# Editing a nanobody against a DUF4145 domain-containing protein

The target is a bacterial DUF4145 domain-containing protein, possibly a single domain of it, and the binder is a 113-residue nanobody. All complexes are computed models, so the binding outcomes are predictions rather than measurements.

Target sequence: MYEGRPSGGVEFYRLLFESPEFCAELGQVTLASGQLEAELIRLLKRKSPTKAAEGQPLGKLIQLAEKHQALDSNVISCLNELCKQRNYLAHNIYSLFIELIEETRLERSNLLDSDVHTYIERAWQLKENLIHLAEVVRDA

Starting design: QVQLQESGGGLVQPGGSLRLSCAASGTPISLLHMGWYRQAPGKERELVASISFRGGTYYAESVEGRFTISRDNVKNTLYLQMNSLKPEDTAMYYCRDDIYGSWGQGTQVTVSS

Modelled complex:
């Protein structure tokens, strides 16, 4: 288990990459995102009989749902926030840790190897929220 | 965006009870996973209890059996019922939403004889 020792950005990314728990939660984020996308596509097909929604990424599906007023504005706001969080974990995390740590040489870093637990929790929470919002969309 | 305002804190004797409220505005709490945190003087903020949108609850070991988290979706309010209070429960209590990461300003609970 992690001891709370300082970690560099490259090493921290490797800790995440090698964490079975983080990777399992991130895998479930991917599955939950797919579930949400499918529910959004189904909703949009009811509102627009064209196939414009098929194959579109999550962010575009949310934009289309907003454009067609298919969902309450509070739901759209929550979906946009979850999309940002998903993009962070799925697409941006490597470059942020490399850029942050490599460029800053942090006495400022404050990355500890135990922060892997924070990222596991973030991934788990995002997965749970994605599933919830997929259910909200299905029932809309 | 969600704005959170806690209330219901105060001074109480050991063994007493309090109910904290967290009024939310801007977003229905039915869309949120929410929790109560506390911070004692000189200590880090710690999770006390949380409630998922499905109604599943979590409690820190130190409060399990004594505290109950609940919500009222009509009033858009999160609650923490605190029974059998102990001096070590003395802290500033905060509510938080887990989608936007918003915090309330806190309400002080002091348990003293």
């Amino acid at each position: 288990m992690y001891e709370g020792r300082p970690s560099g950005g490259v090493e921290f990314y490797r800790l995440l990459f090698e964490s079975p728990e983080f990777c399992a939660e991130l895998g479930q984020v991917t599955l939950a995102s797919g579930q949400l996308e499918a529910e959004l596509i189904r909703l949009l097909k009811r509102k627009s009989p064209t196939k414009a929604a098929e194959g579109q990424p999550l962010g575009k599906l949310i934009q289309l749902a907003e454009k067609h007023q298919a969902l309450d504005s509070n739901v759209i706001s929550c979906l946009n926030e979850l999309c940002k969080q998903r993009n962070y974990l799925a697409h941006n995390i490597y470059s942020l840790f490399i850029e942050l740590i490599e460029e800053t040489r942090l006495e400022r870093s404050n990355l500890l190897d135990s922060d892997v637990h924070t990222y596991i929790e973030r991934a788990w929470q995002l997965k749970e929220n994605l599933i919830h919002l997929a259910e909200v969309v299905r029932d809309a | 965006q969600v704005q959170l305002q806690e209330s219901g804190g105060g001074l109480v004797q050991p063994g007493g009870s309090l109910r904290l409220s967290c009024a939310a505005s801007g977003t229905p709490i039915s869309l949120l996973h929410m929790g109560w945190y506390r911070q004692a003087p000189g200590k880090e903020r710690e999770l006390v209890a949380s409630i998922s949108f499905r109604g599943g609850t979590y409690y820190a070991e130190s409060v399990e059996g004594r505290f109950t988290i609940s919500r009222d979706n009509v009033k858009n309010t999160l609650y923490l019922q605190m029974n059998s209070l102990k001096p070590e429960d003395t802290a500033m209590y905060y509510c938080r939403d887990d989608i936007y990461g918003s915090w309330g300003q806190g309400t002080q609970v002091t348990v003293s004889s």

Numbering runs sequentially along each chain and follows no antibody scheme.

The starting design sits against the target's helices. In CDR1, P28 rests on target N74, while L31 covers target N74, V75, C78 and V136. In CDR2, F53 lies against target H132, and R54 forms a salt bridge with target E135. In CDR3, D98 meets target Q125, and I99 and Y100 both contact target C78 and E81. The I99 backbone hydrogen-bonds to target Q85, and Y100 to target S77.

Each variant is built on and compared with the template, the best design so far.

## 1. L31S

L31S in CDR1 is computed to be unfavorable. Leucine spans a largely nonpolar patch of target N74, V75, C78 and V136, whereas the serine variant cannot be placed reliably. A small polar side chain probably leaves that patch uncovered.

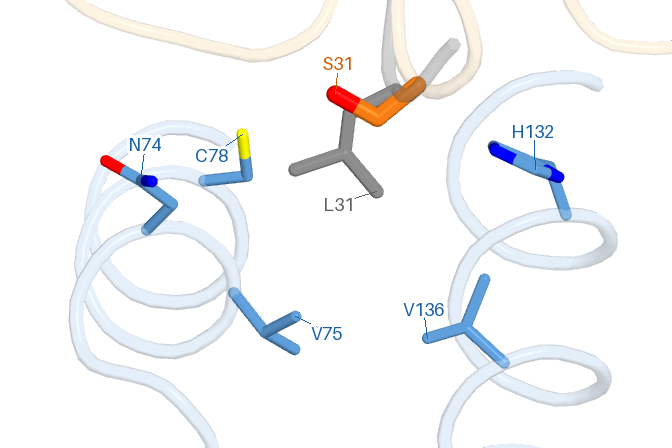
L31S overlaid on the template's pose, with the old side chain gray, the new one orange, and target N74, V75, C78, H132 and V136 blue. Here and below, any dashes link polar atoms that lie close in one sampled model; only those that persist from model to model count as bonds in the text.

## 2. R54Q

R54Q in CDR2 underperforms in silico. Arginine pairs with the negatively charged target E135, and glutamine, shorter and neutral, cannot form that salt bridge. This is a plausible cause, although the variant yields no dependable pose to inspect.

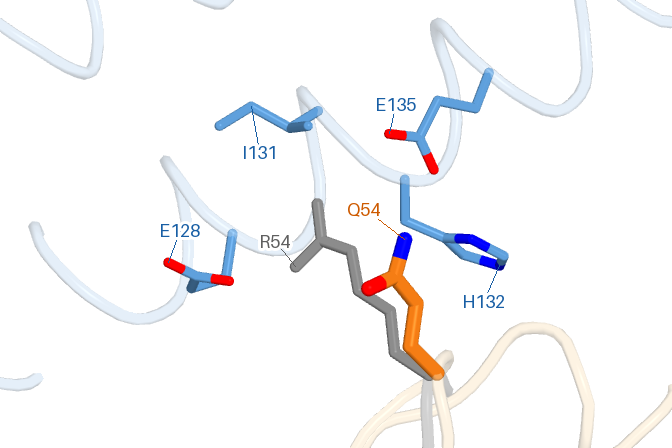
R54Q overlaid on the template's pose, with target E128, I131, H132 and E135.

## 3. D98S

D98S in CDR3 is a predicted gain and enters the template. Aspartate rests against target Q125, while serine hydrogen-bonds to target N129. A small neutral hydroxyl may suit these amides better than a carboxylate, which is costly to withdraw from water.

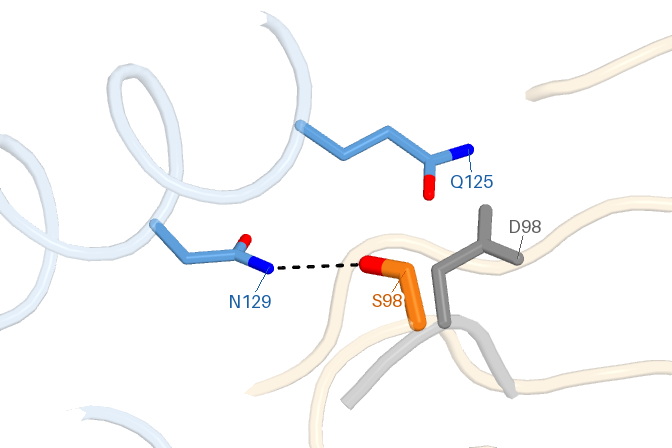
D98S beside target Q125 and N129.

## 4. S98L

S98L is inferior by the score, so serine stays. Leucine leans on target Q125 and bonds to target N129 through the backbone, while binder H33 gains a hydrogen bond to target Q125. These contacts apparently do not make up for replacing a compact hydroxyl with nonpolar bulk.

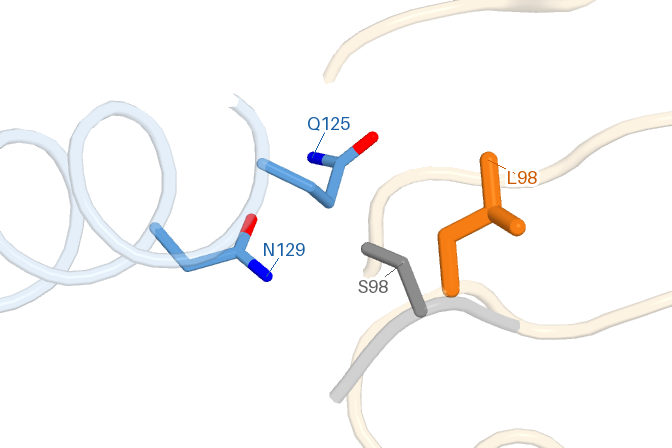
S98L beside target Q125 and N129.

## 5. G101Q

With G101Q in CDR3, the nanobody is more likely to bind, by the model, and the edit is carried forward. Glycine has no consistent target contact, whereas glutamine reaches target Q85. The benefit may come from extending the loop's contact surface beside a polar residue.

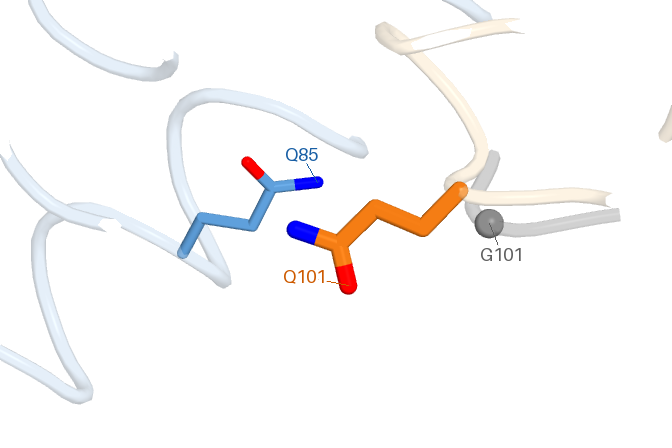
G101Q beside target Q85.

## 6. L32P

L32P in CDR1 is computed to be neutral and is not kept. Leucine grazes target H132, and proline grazes both target N129 and H132. The pose shifts, with binder L31 leaving target N74, V75 and C78. Meanwhile, binder P28, I29 and H33 pick up target C78, V136 and Q125, respectively, so the changes may roughly cancel.

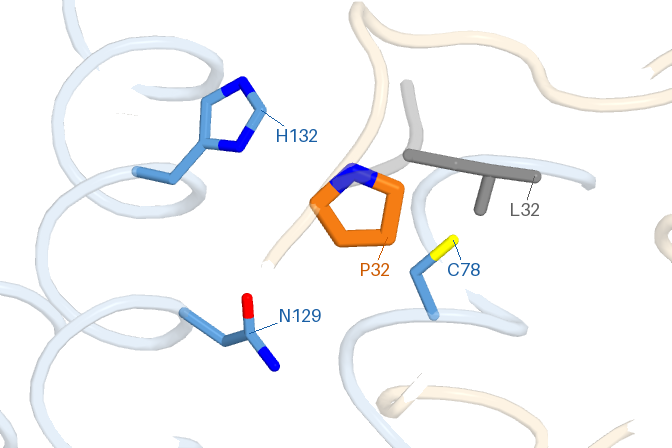
L32P with target C78, N129 and H132.

## 7. S98T

S98T ties with the template in silico, and serine remains. Both residues contact target Q125 and hydrogen-bond to target N129. Threonine adds a hydrogen bond to the former and a backbone bond to the latter without evident benefit, suggesting that a small hydroxyl side chain already meets the need.

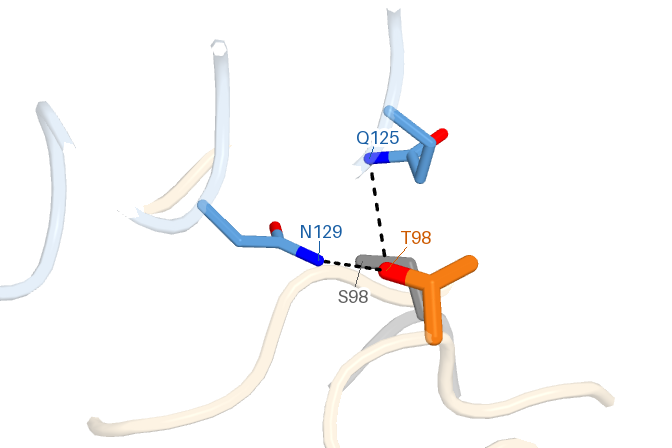
S98T beside target Q125 and N129.

## 8. F53Y

F53Y in CDR2 brings no clear predicted change and is set aside. Either ring lies against target H132, so the added hydroxyl seems to matter little. Binder I99 gains contact with target E81, and binder Y100 bonds to the backbone of target C78, but no advantage follows.

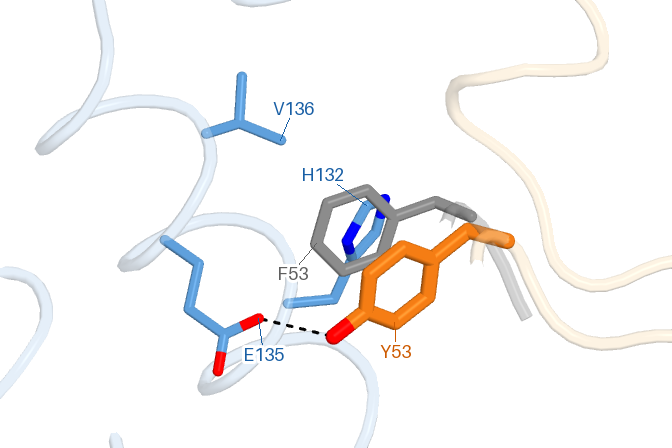
F53Y with target H132, E135 and V136.

## 9. Y100D

Y100D in CDR3 is a large predicted loss. Tyrosine hydrogen-bonds to target S77 and spreads over target S77, C78 and E81. With aspartate, the model finds no trustworthy placement. Removing the ring while introducing negative charge near target E81 probably combines lost packing with repulsion.

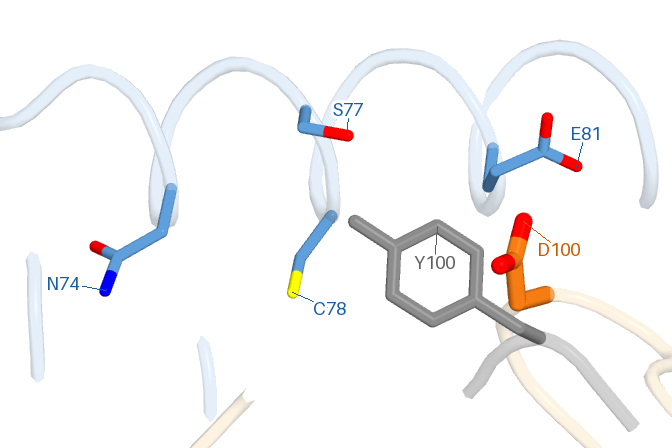
Y100D with target N74, S77, C78 and E81.

## 10. S30R

By the score, S30R in CDR1 is level with the template, which stands. Serine only brushes target H132, and arginine makes similarly faint contact with target D72 and H132, forming no salt bridge. New contacts from binder H33 to target Q125 and binder I99 to target E81 bring no net improvement.

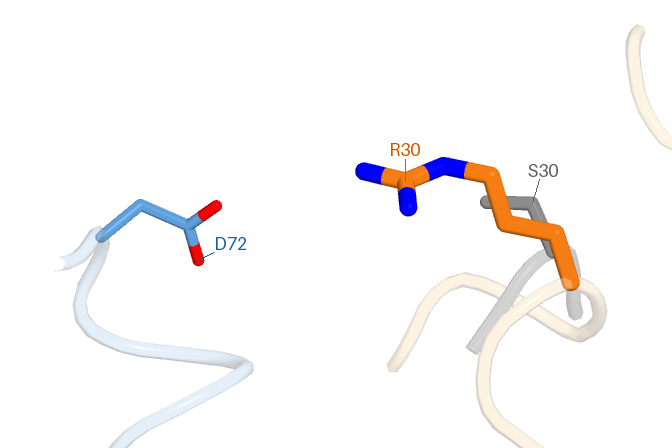
S30R near target D72.

## 11. L32H

L32H leaves the modeled likelihood of binding about the same and is not adopted. A glancing contact with target H132 gives way to one with target C78, and binder I99 gains contact with target E81. As with proline, this side chain appears peripheral.

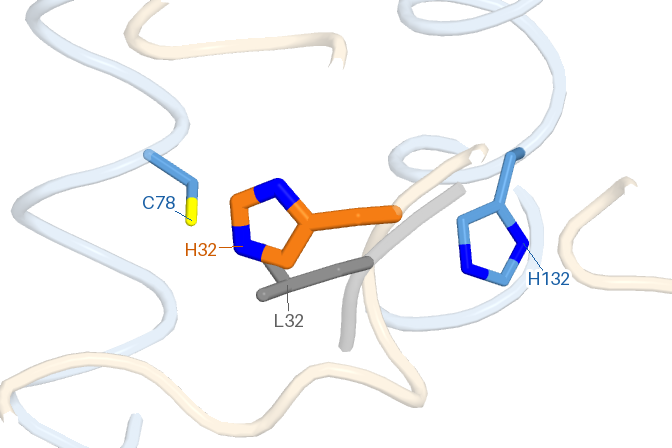
L32H with target C78 and H132.

## 12. Q101H

Q101H underperforms the template in silico, so glutamine stays. Packing against target Q85 becomes a hydrogen bond to it. Binder I99 also gains contact with target E81, and binder Y100 bonds to the backbone of target C78. These contacts do not explain the loss.

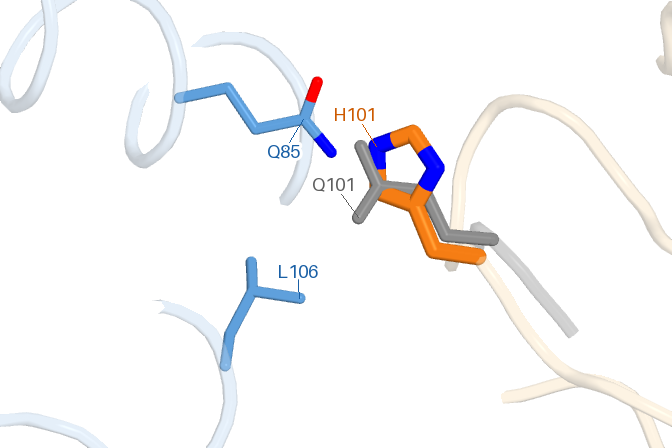
Q101H with target Q85 and L106.

## 13. F53G

F53G is far superior by the score and joins the template. Phenylalanine lies against target H132, which glycine scarcely reaches, and binder R54 now settles against that histidine. In the framework, Y37 gains contact with target E121, while E44 comes near target D115, a potentially repulsive pairing. Removing the ring, or freeing the backbone, may let the nanobody seat more fully.

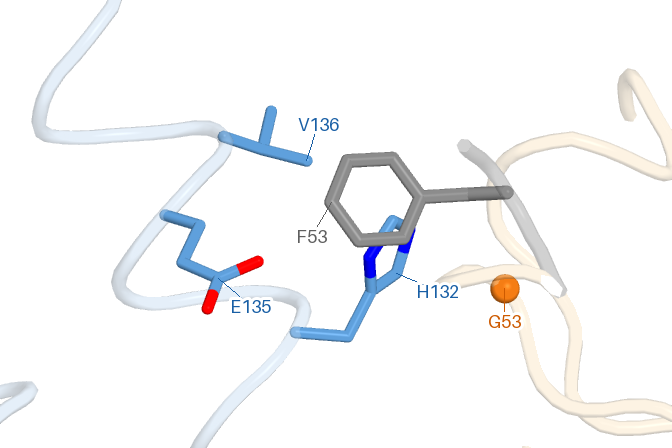
F53G with target H132, E135 and V136.

## 14. S30T

S30T is neither a predicted gain nor a loss, and serine is retained. In this template, S30 has a backbone hydrogen bond with target H132, whereas threonine only skims that residue. The bond therefore seems to contribute little.

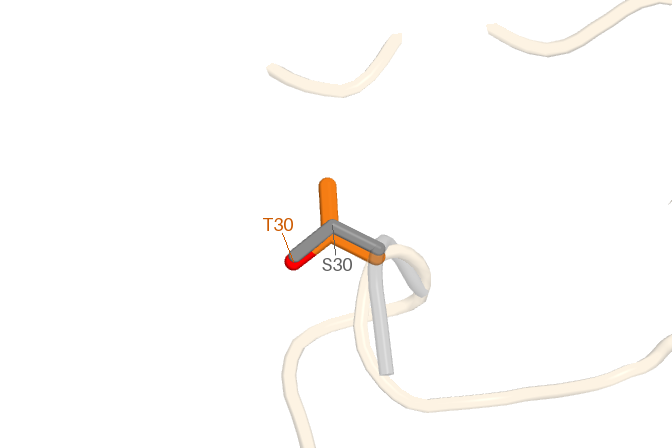
S30T, with no target residue close enough to be drawn.

## 15. Y100H

Y100H makes the nanobody less likely to bind, by the model. Histidine keeps the hydrogen bond to target S77 and contact with target E81, but no longer packs against target S77 and C78. New contacts between binder H33 and target N129 apparently fail to compensate for the smaller, more polar ring.

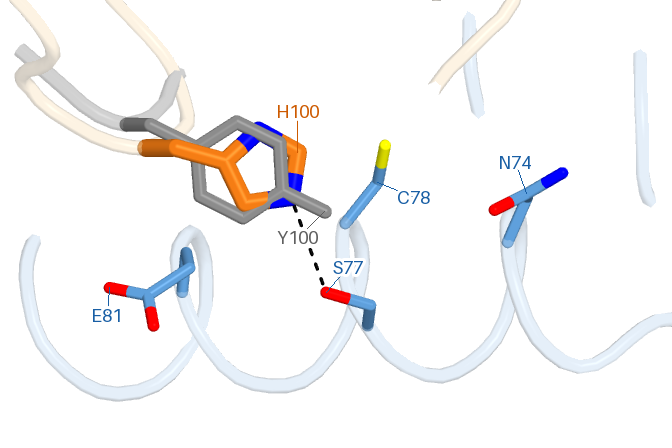
Y100H with target N74, S77, C78 and E81.

## 16. Y100F

Y100F roughly matches the template in silico, and tyrosine stays. Phenylalanine still covers target S77, C78 and E81, although the hydrogen bond disappears and binder I99 loses contact with target E81. Together with the histidine result, this suggests that ring packing matters more than the bond.

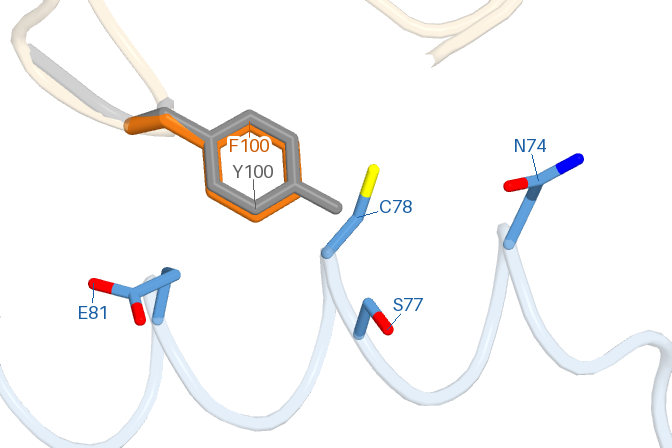
Y100F with target N74, S77, C78 and E81.

## The resulting design

The best design carries F53G, D98S and G101Q. It far outperforms the start in silico, and its interface is predicted with confidence.

Final sequence: QVQLQESGGGLVQPGGSLRLSCAASGTPISLLHMGWYRQAPGKERELVASISGRGGTYYAESVEGRFTISRDNVKNTLYLQMNSLKPEDTAMYYCRDSIYQSWGQGTQVTVSS

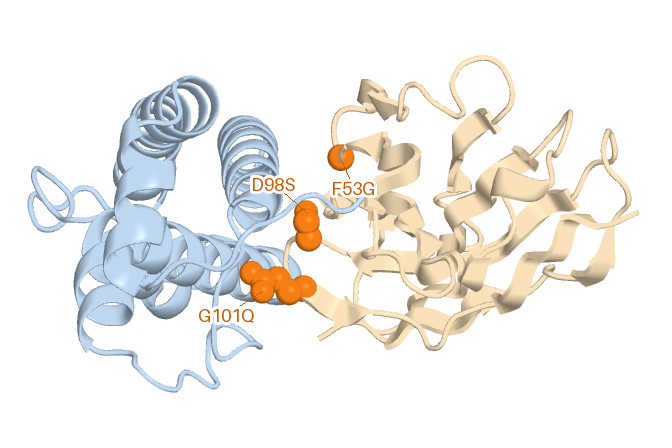
The whole final complex, with the target pale blue, the binder pale orange, and the edits F53G, D98S and G101Q marked by orange spheres.

## What this target wants from a binder

The predictions favor a nonpolar side chain at binder position 31, against target V75, C78 and V136, and tyrosine or phenylalanine at 100, over target S77, C78 and E81. They favor arginine at 54, which in the final model forms salt bridges with target E128 and E135.

Position 98 does best with a small hydroxyl side chain facing target N129, and position 53 with glycine in place of a ring. Glutamine is preferred at 101, although it is not among the final model's main contacts. Binder H33, Y58, R96, I99 and framework residues Y37, E44 and L47 also line the interface, as does P28, but their preferences are untested. Positions 30 and 32 tolerate the edits tried.

The predictions argue against serine at 31, a neutral glutamine at 54, leucine or aspartate at 98, histidine at 100 or 101, and above all aspartate in place of the ring at 100.